# Shaping a nanobody against a bacterial AIG2-like protein

The surface this nanobody covers is a patchwork of helices, strands and loops, with hydrophobic side chains set among polar and acidic ones. It belongs to a bacterial gamma-glutamylcyclotransferase AIG2-like domain-containing protein. Every gain, loss and tie described here, like every structure, is a computed estimate rather than a measurement.

Target sequence: MLHFAYGSNLKIEFLKTILPNAKYVMKACIPNSEIQYSFWSKTQQAGISNIMHVPGKMVHGALFETTEEEMIALDTMEGIYVGDYSRKTFLALGEDGKWYPSELYQVIDPQGPFKPSESYVKGMLEGAKELELDADYIKVIEKMYADSKVV

Starting nanobody: DVQLVESGGGLVQPGGSLRLSCAASGFTVSLYIMGWFRQAPGKEREFIGAIIWLYGNTLYADSEQGRFTISRDNSKNTLYLQMNSLRPEDTAVYYCAKLDPRGFNGDLEYLVDYWGQGTLVTVSS

A model of the two together, with the target as the first chain:
């Protein structure tokens, strides 16, 4: 099955720390969506990324091939069982121009937005640059962080 | 209240073995990732390994491959660290940890939600 990553999981080194068998497939995007830092992490005292429905916007990310076992491990990471995020199936548009059913994680009860930590955003941007995501999209993420505020 | 209680530490000779235990209570352990860390005197705390409790999948720091094994007992809500071929540099306080992996930034200690009290392991030459 395919996982669509849009946050810190874009950095494959981070993803493989928890999911050593995940395999990068290709770049992809989710149309009519935008990143928002709408989950508050008590542990990190910072906002964590979410994907929100926003017509006309696009979230860029990547597809990773995972096993069912790895997806359940990722569910634990995303706090599915404690009600923080839910796993959703979206159609991702791959860089090959084809549509792929893919699993992503979306905040159940979005709040904020909140300011993310500098280290979280750095990891996200490093992953995006490493995977060669669209340069204009990377600028959008950088500006979003620069414009973010502590709540 | 979340409680993580480590036990099994002590004095051991080089080349020896120890089995550490961490009894978890106050939360549903199968919903989380549990980990082992250690802190040697004068050094920063370092990651040893973790287990995704529900499926029993383990992961280890690159530096700890082959000597340490993480396991769990579902019936006792207990996490284990089996340490073999111990060396004087393994002398440290060993910590059990409950991890909240959301927002991972490359530092597994950053993910720790709750720490145990620690158990001292001394490997004397």
């Amino acid at each position: 099955m395919l996982h669509f990553a849009y946050g810190s999981n874009l950095k494959i080194e981070f993803l493989k720390t928890i999911l050593p068998n995940a395999k990068y497939v290709m770049k992809a995007c989710i149309p009519n969506s935008e990143i928002q830092y709408s989950f508050w992490s008590k542990t990190q005292q910072a906002g964590i990324s979410n994907i929100m429905h926003v017509p006309g916007k696009m979230v860029h990310g990547a597809l990773f091939e995972t096993t069912e076992e790895e997806m359940i491990a990722l569910d634990t990471m995303e706090g599915i069982y404690v009600g923080d995020y839910s796993r959703k199936t979206f159609l991702a548009l791959g860089e090959d121009g084809k549509w792929y059913p893919s699993e992503l994680y979306q905040v159940i009860d979005p709040q904020g937005p909140f300011k993310p930590s500098e280290s979280y955003v750095k990891g996200m941007l490093e992953g995006a640059k490493e995977l060669e995501l669209d340069a204009d999209y990377i600028k959008v993420i950088e500006k979003m962080y620069a414009d973010s505020k502590v709540v | 209240d979340v409680q993580l209680v480590e036990s099994g530490g002590g004095l051991v000779q080089p080349g020896g073995s120890l089995r550490l235990s961490c009894a978890a209570s106050g939360f549903t352990v199968s919903l989380y990732i549990m980990g082992w860390f250690r802190q040697a005197p004068g050094k920063e705390r370092e990651f040893i390994g973790a287990i995704i409790w529900l499926y029993g999948n383990t992961l280890y720091a690159d530096s700890e491959q082959g000597r340490f094994t993480i396991s769990r007992d579902n019936s006792k809500n207990t996490l284990y660290l089996q340490m073999n071929s111990l060396r004087p540099e393994d002398t440290a306080v060993y910590y059990c940890a409950k991890l909240d992996p959301r927002g991972f930034n490359g530092d597994l200690e950053y993910l720790v939600d709750y720490w145990g009290q620690g158990t001292l392991v001394t490997v004397s030459s």

Numbering runs sequentially along each chain, not by an antibody scheme. Mutations are always in the binder, and each design is compared with the incumbent, the best so far.

## 1. V112W

Q: What does V112W do in CDR3?

A: It is expected to hurt. V112 only grazes target T43, and with tryptophan the complex cannot be modelled reliably, so contacts offer no explanation.

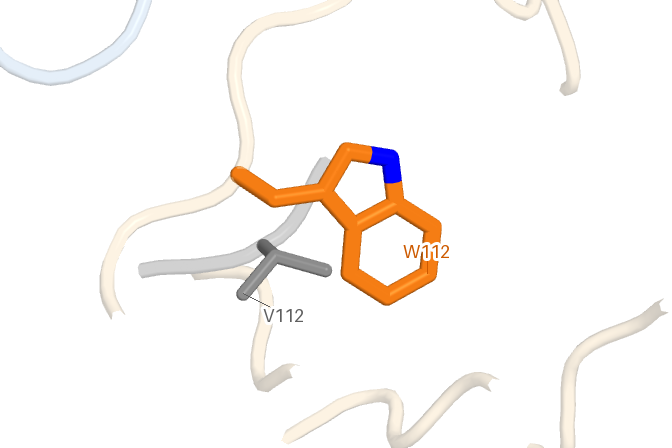
V112W, with no target residue near enough to draw; close-ups show old side chains in gray, new ones in orange and target residues in blue. Here and below, any dashes link polar atoms that lie close in one sampled model; the text follows the consensus of the predictions, so the two can differ.

## 2. D113Y

Q: How does the neighboring D113Y fare?

A: It ranks lower. D113 hydrogen-bonds to T43 in a target loop. Losing that bond may matter, though the tyrosine design yields no trustworthy structure to check.

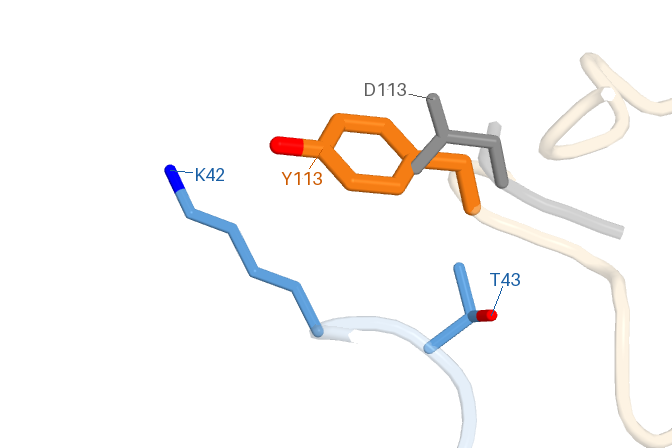
D113Y beside target K42 and T43.

## 3. R102F

Q: What happens with R102F in CDR3?

A: The calculation disfavors it. R102 lies against target F39, E78 and D84, forms a salt bridge with D84, and bonds through its backbone to target Q44. Phenylalanine cannot pair charges, but its placement is too uncertain to establish the cause.

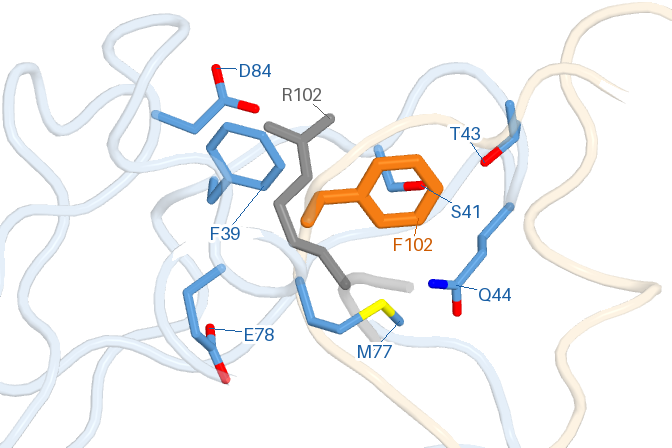
R102F among target F39, Q44, E78 and D84.

## 4. R102P

Q: And R102P, at the same position?

A: This design is predicted to bind far better and becomes the incumbent. Proline gives up the salt bridge, keeps the packing against target F39, E78 and D84, and adds target Y85. Nearby, binder F104 gains target M77, although some other CDR3 contacts lapse. A compact ring that stiffens the loop plausibly suits this partly aromatic site better than arginine or phenylalanine.

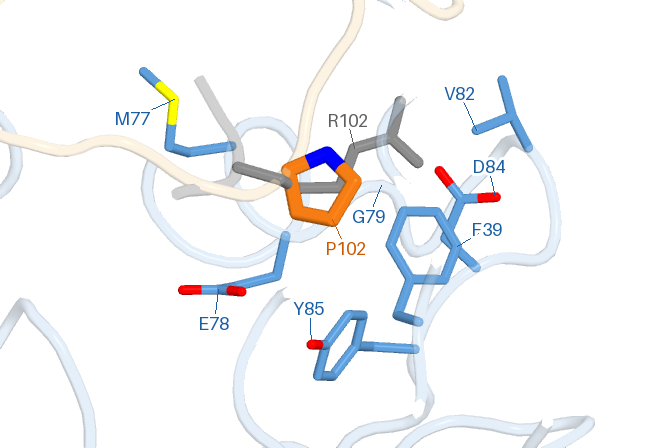
R102P among target F39, E78, D84 and Y85.

## 5. Y55V

Q: Over in CDR2, what comes of Y55V?

A: It ranks higher and is kept. Tyrosine touches target E69 and I72, whereas valine meets target I72 and A73. A small hydrophobic side chain seems a closer match for this nonpolar patch of helix.

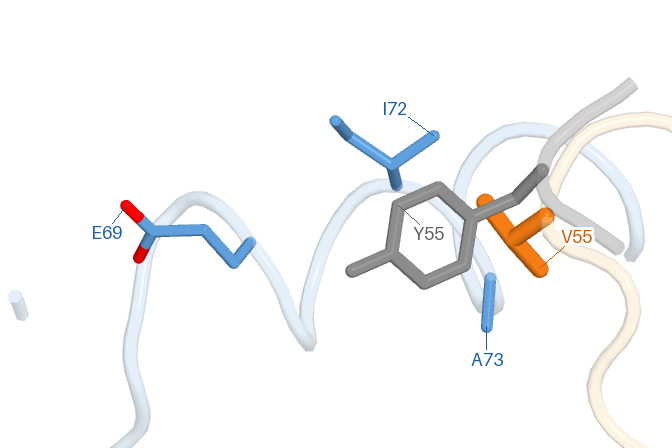
Y55V near target E69, I72 and A73.

## 6. D100E

Q: Does lengthening a CDR3 acid with D100E matter?

A: The effect is computed to be neutral, so D100 stays. Glutamate reaches target K42 and T43 but, like aspartate, sits near the negative charge of target D84. Any repulsion probably persists.

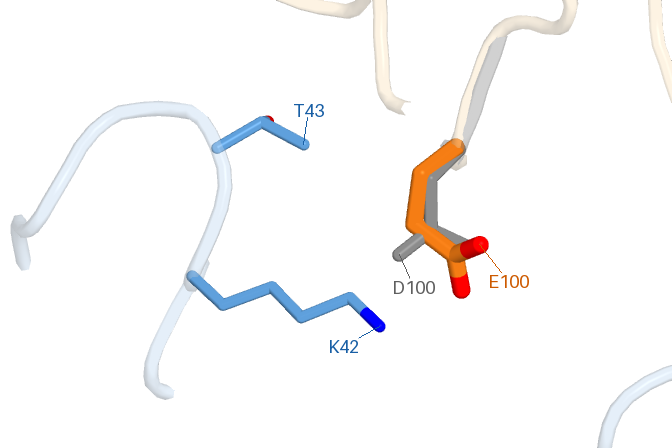
D100E beside target K42 and T43.

## 7. L54Q+N57F+P102Y

Q: How does L54Q+N57F+P102Y, spanning CDR2 and CDR3, compare?

A: It ranks far lower. Q54 keeps target Y81 and adds I72, while F57 covers target E69, E70 and A73 where asparagine hardly made contact. Y102 hydrogen-bonds to target D84 but loses Y85. The added contacts do not explain the drop. Removing proline's constraint might, but no mutation is tested alone.

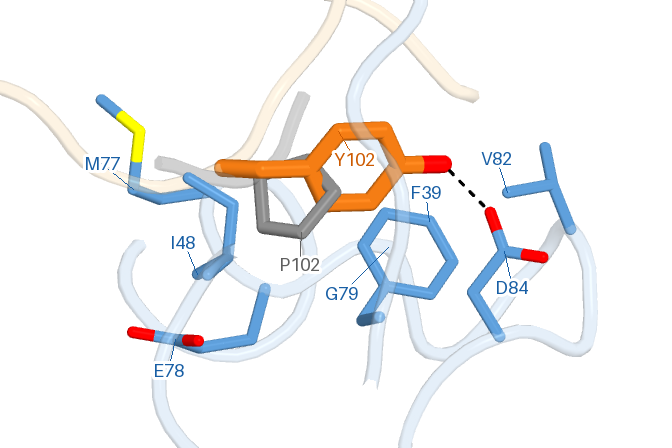
P102Y among target F39, M77, E78 and D84.

## 8. N105P

Q: What does N105P bring to CDR3?

A: It is computed to be unfavorable. N105 hydrogen-bonds to target S119 and rests against Y120; proline trades both for contact with target Q44. The polar amide appears useful against this helix, and proline's ring cannot supply its hydrogen bond.

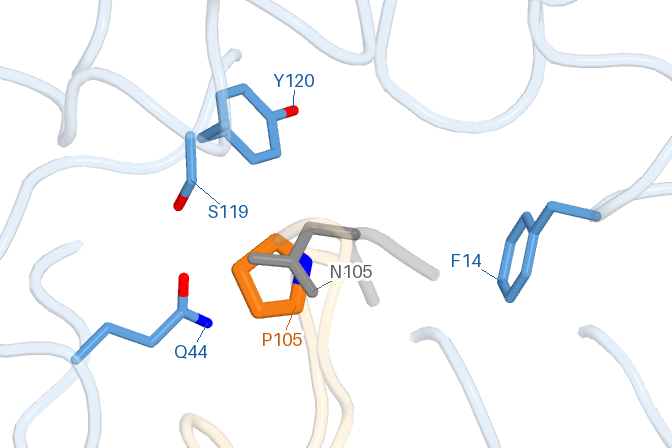
N105P near target Q44, S119 and Y120.

## 9. I33Y+L108F+Y110H

Q: Where does I33Y+L108F+Y110H land?

A: The calculation favors it, making it the incumbent. In CDR1, Y33 retains isoleucine's contacts with target T76 and M77, reaches I18, and hydrogen-bonds to the backbone of target A73. In CDR3, L108 only brushed target M77, but F108 settles onto target T17 and I18. H110 preserves tyrosine's contacts with target T43 and Q44. Fuller packing around target I18 is a likely reason, though the credit cannot be divided.

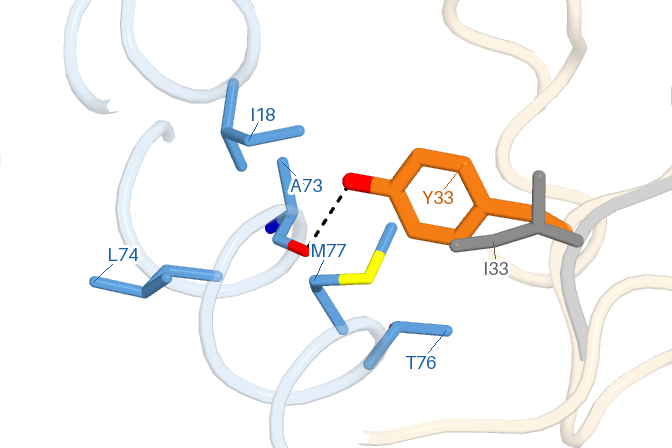
I33Y among target I18, A73, T76 and M77.

## 10. L31N+F104L+N105P

Q: What follows from L31N+F104L+N105P?

A: The design is predicted to bind worse. In CDR1, N31 still meets target Y81 and V82. In CDR3, F104 spans target F14, T17, I18 and M77 and bonds through its backbone to target S8; leucine retains only F14. P105 again forfeits the bond to target S119. Either CDR3 change could contribute.

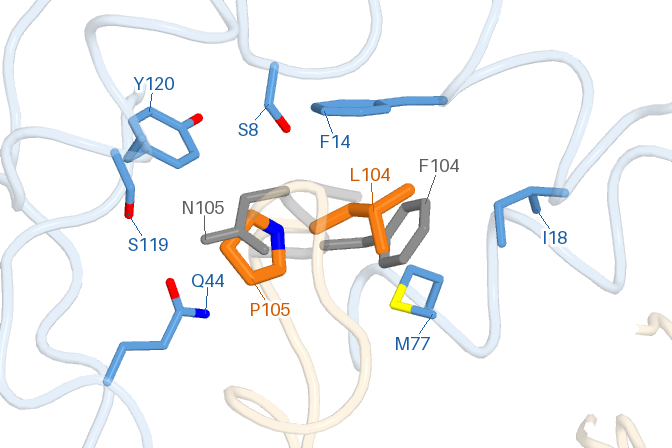
F104L+N105P near target S8, F14, I18, M77 and S119.

## 11. L59Q

Q: What is the effect of L59Q in CDR2?

A: It is expected to hurt greatly. L59 scarcely reaches target T17, while glutamine hydrogen-bonds to that residue's backbone. Meanwhile, binder Y33 loses target I18. The new bond may not repay the cost of stripping water from an amide and disturbing nearby packing.

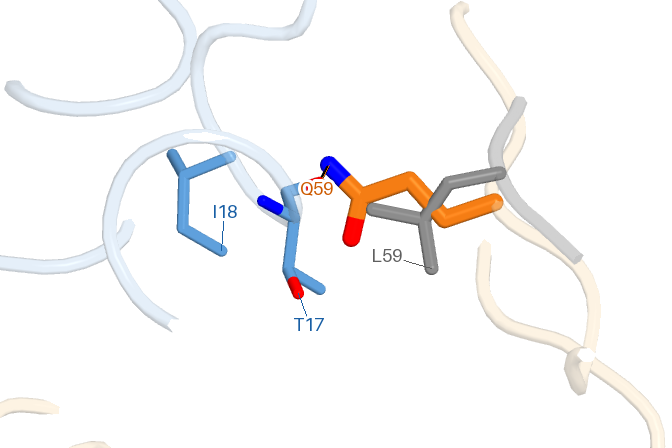
L59Q beside target T17 and I18.

## 12. L31G

Q: What if L31G removes a CDR1 side chain?

A: The ranking is about the same, and L31 stays. Glycine gives up most of the contact with target Y81 and V82, and binder P102 loses target D84. Leucine's packing here apparently contributes little.

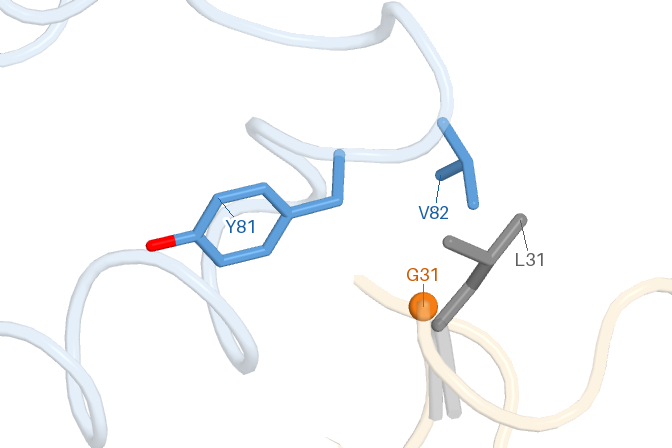
L31G beside target Y81 and V82.

## 13. F104N+F108A+H110N

Q: How does CDR3 respond to F104N+F108A+H110N?

A: The combination is strongly disfavored by the calculation. N104 keeps target F14 and M77 but releases T17 and I18, A108 makes no lasting contact, and N110 no longer rests on target Q44. Binder G103 and N105 also lose hydrogen bonds. Together, the rings probably both cover the target and brace the loop.

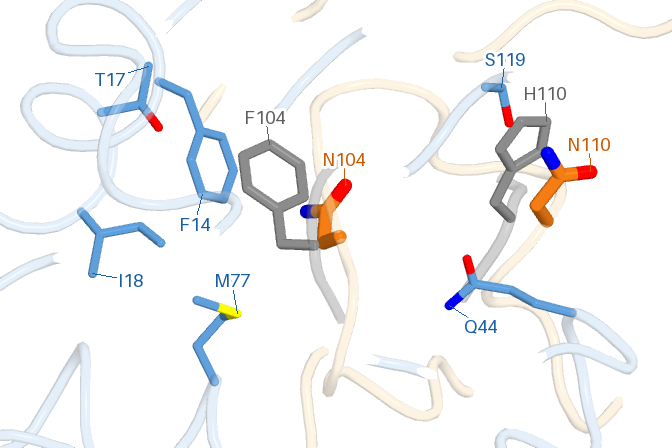
F104N+H110N near target F14, T17, I18, Q44 and M77.

## 14. L111Y

Q: What about L111Y, further along CDR3?

A: It ranks lower. Leucine touches target M77, whereas tyrosine turns to target Q44. Binder H110 loses its contact there, and binder D113 loses its salt bridge with target K42. The larger ring may displace its neighbors.

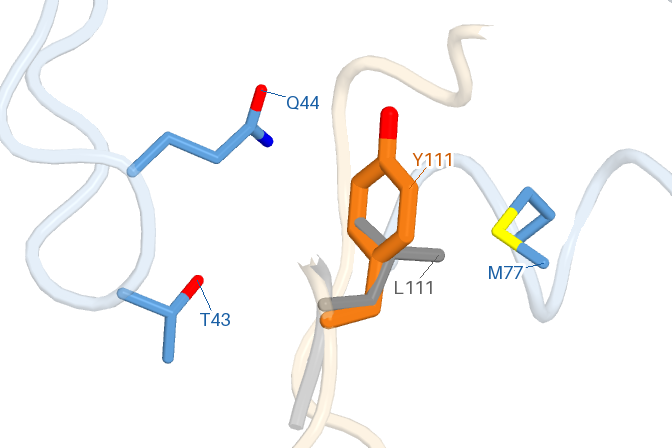
L111Y near target T43, Q44 and M77.

## 15. F104Y

Q: Does adding a hydroxyl with F104Y change things?

A: Predicted binding is essentially unchanged, so F104 remains. Tyrosine keeps the backbone bond to target S8 and covers the same target F14, T17, I18 and M77. The shared aromatic ring seems to be what counts.

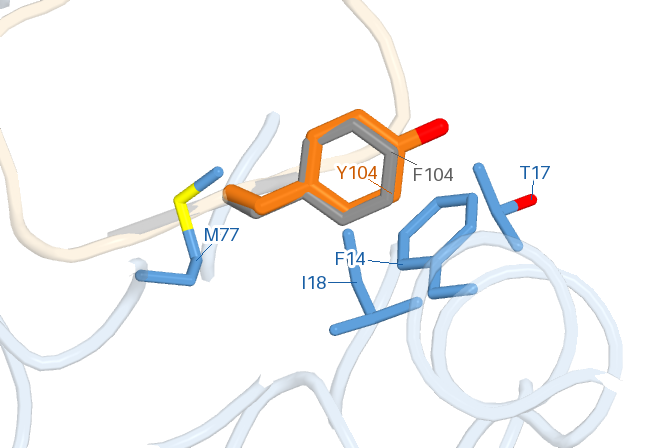
F104Y among target F14, T17, I18 and M77.

## 16. P101Y

Q: How does P101Y fare in CDR3?

A: It is computed to be highly unfavorable. Proline nestles against target M77 and G79. Tyrosine instead contacts target T43, which binder D100 and D113 both lose. The bulkier residue, with its freer backbone, likely rearranges this stretch of loop.

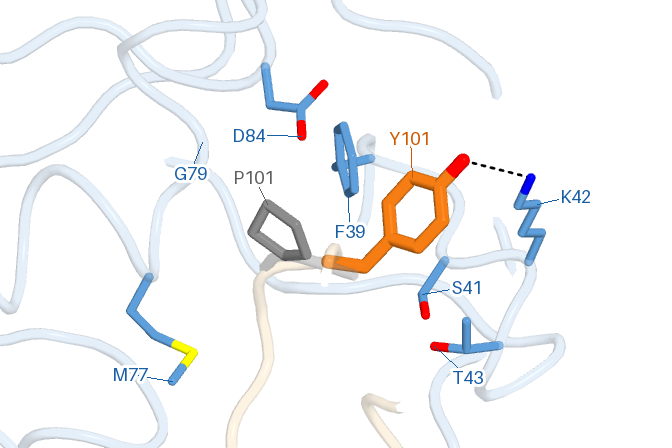
P101Y near target T43, M77 and G79.

## 17. G103Y

Q: And G103Y, in the same loop?

A: This design is predicted to bind far worse. Glycine's backbone bond to target Q44 gives way to a backbone bond and packing with target M77. Binder P101, F108 and H110 lose contact with target M77, I18 and Q44, respectively. The loop may need glycine's small size or unusual backbone angles.

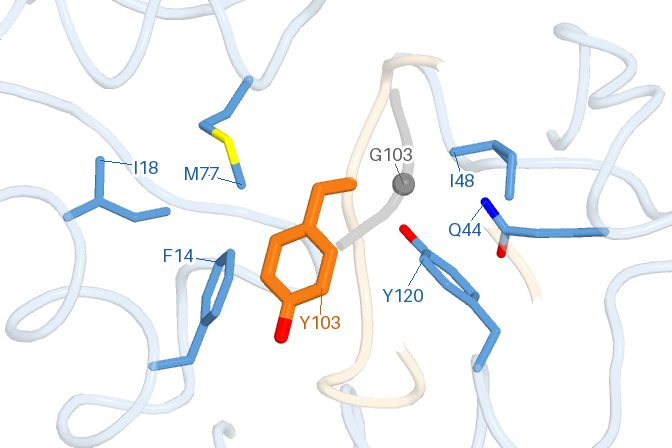
G103Y among target I18, Q44, I48 and M77.

## The best design and what the target wants

Design 9 is the overall best. It carries I33Y+Y55V+R102P+L108F+Y110H, ranks far higher than the start, and has a confidently predicted interface.

Final nanobody: DVQLVESGGGLVQPGGSLRLSCAASGFTVSLYYMGWFRQAPGKEREFIGAIIWLVGNTLYADSEQGRFTISRDNSKNTLYLQMNSLRPEDTAVYYCAKLDPPGFNGDFEHLVDYWGQGTLVTVSS

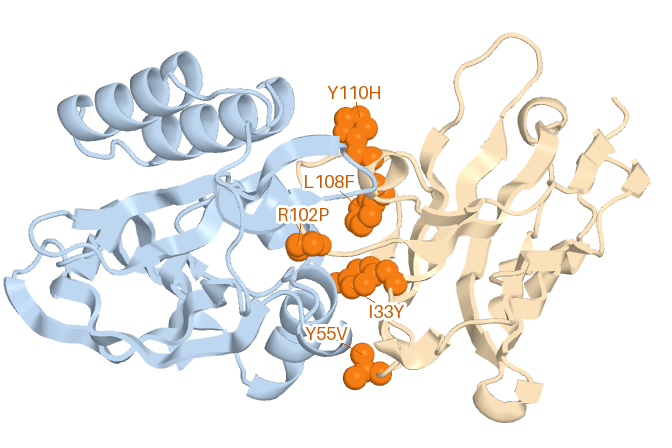
The whole final complex, with the target pale blue, the binder pale orange and side chains that differ from the start as orange spheres.

The predictions favor a compact P101, P102 and G103 segment in the binder's CDR3, fitted against target F39, Q44, M77 and Y85. They favor phenylalanine or tyrosine at binder position 104 over target F14, T17, I18 and M77, and leucine over tyrosine at binder position 111. The binder's Y33, F108 and H110 are favored as a group, and its small, hydrophobic V55 suits target I72. Polar side chains are preferred where they have partners: binder N105 with target S119, and binder D113 with target K42. Binder position 31 tolerates glycine, and position 100 accepts either acid.

The predictions argue against bulky aromatics at binder positions 101 to 103 and 111 to 113, proline at 105, glutamine at 59, and removing the rings at 104, 108 and 110 together. Above all, they favor side chains that fit without disturbing their neighbors' contacts.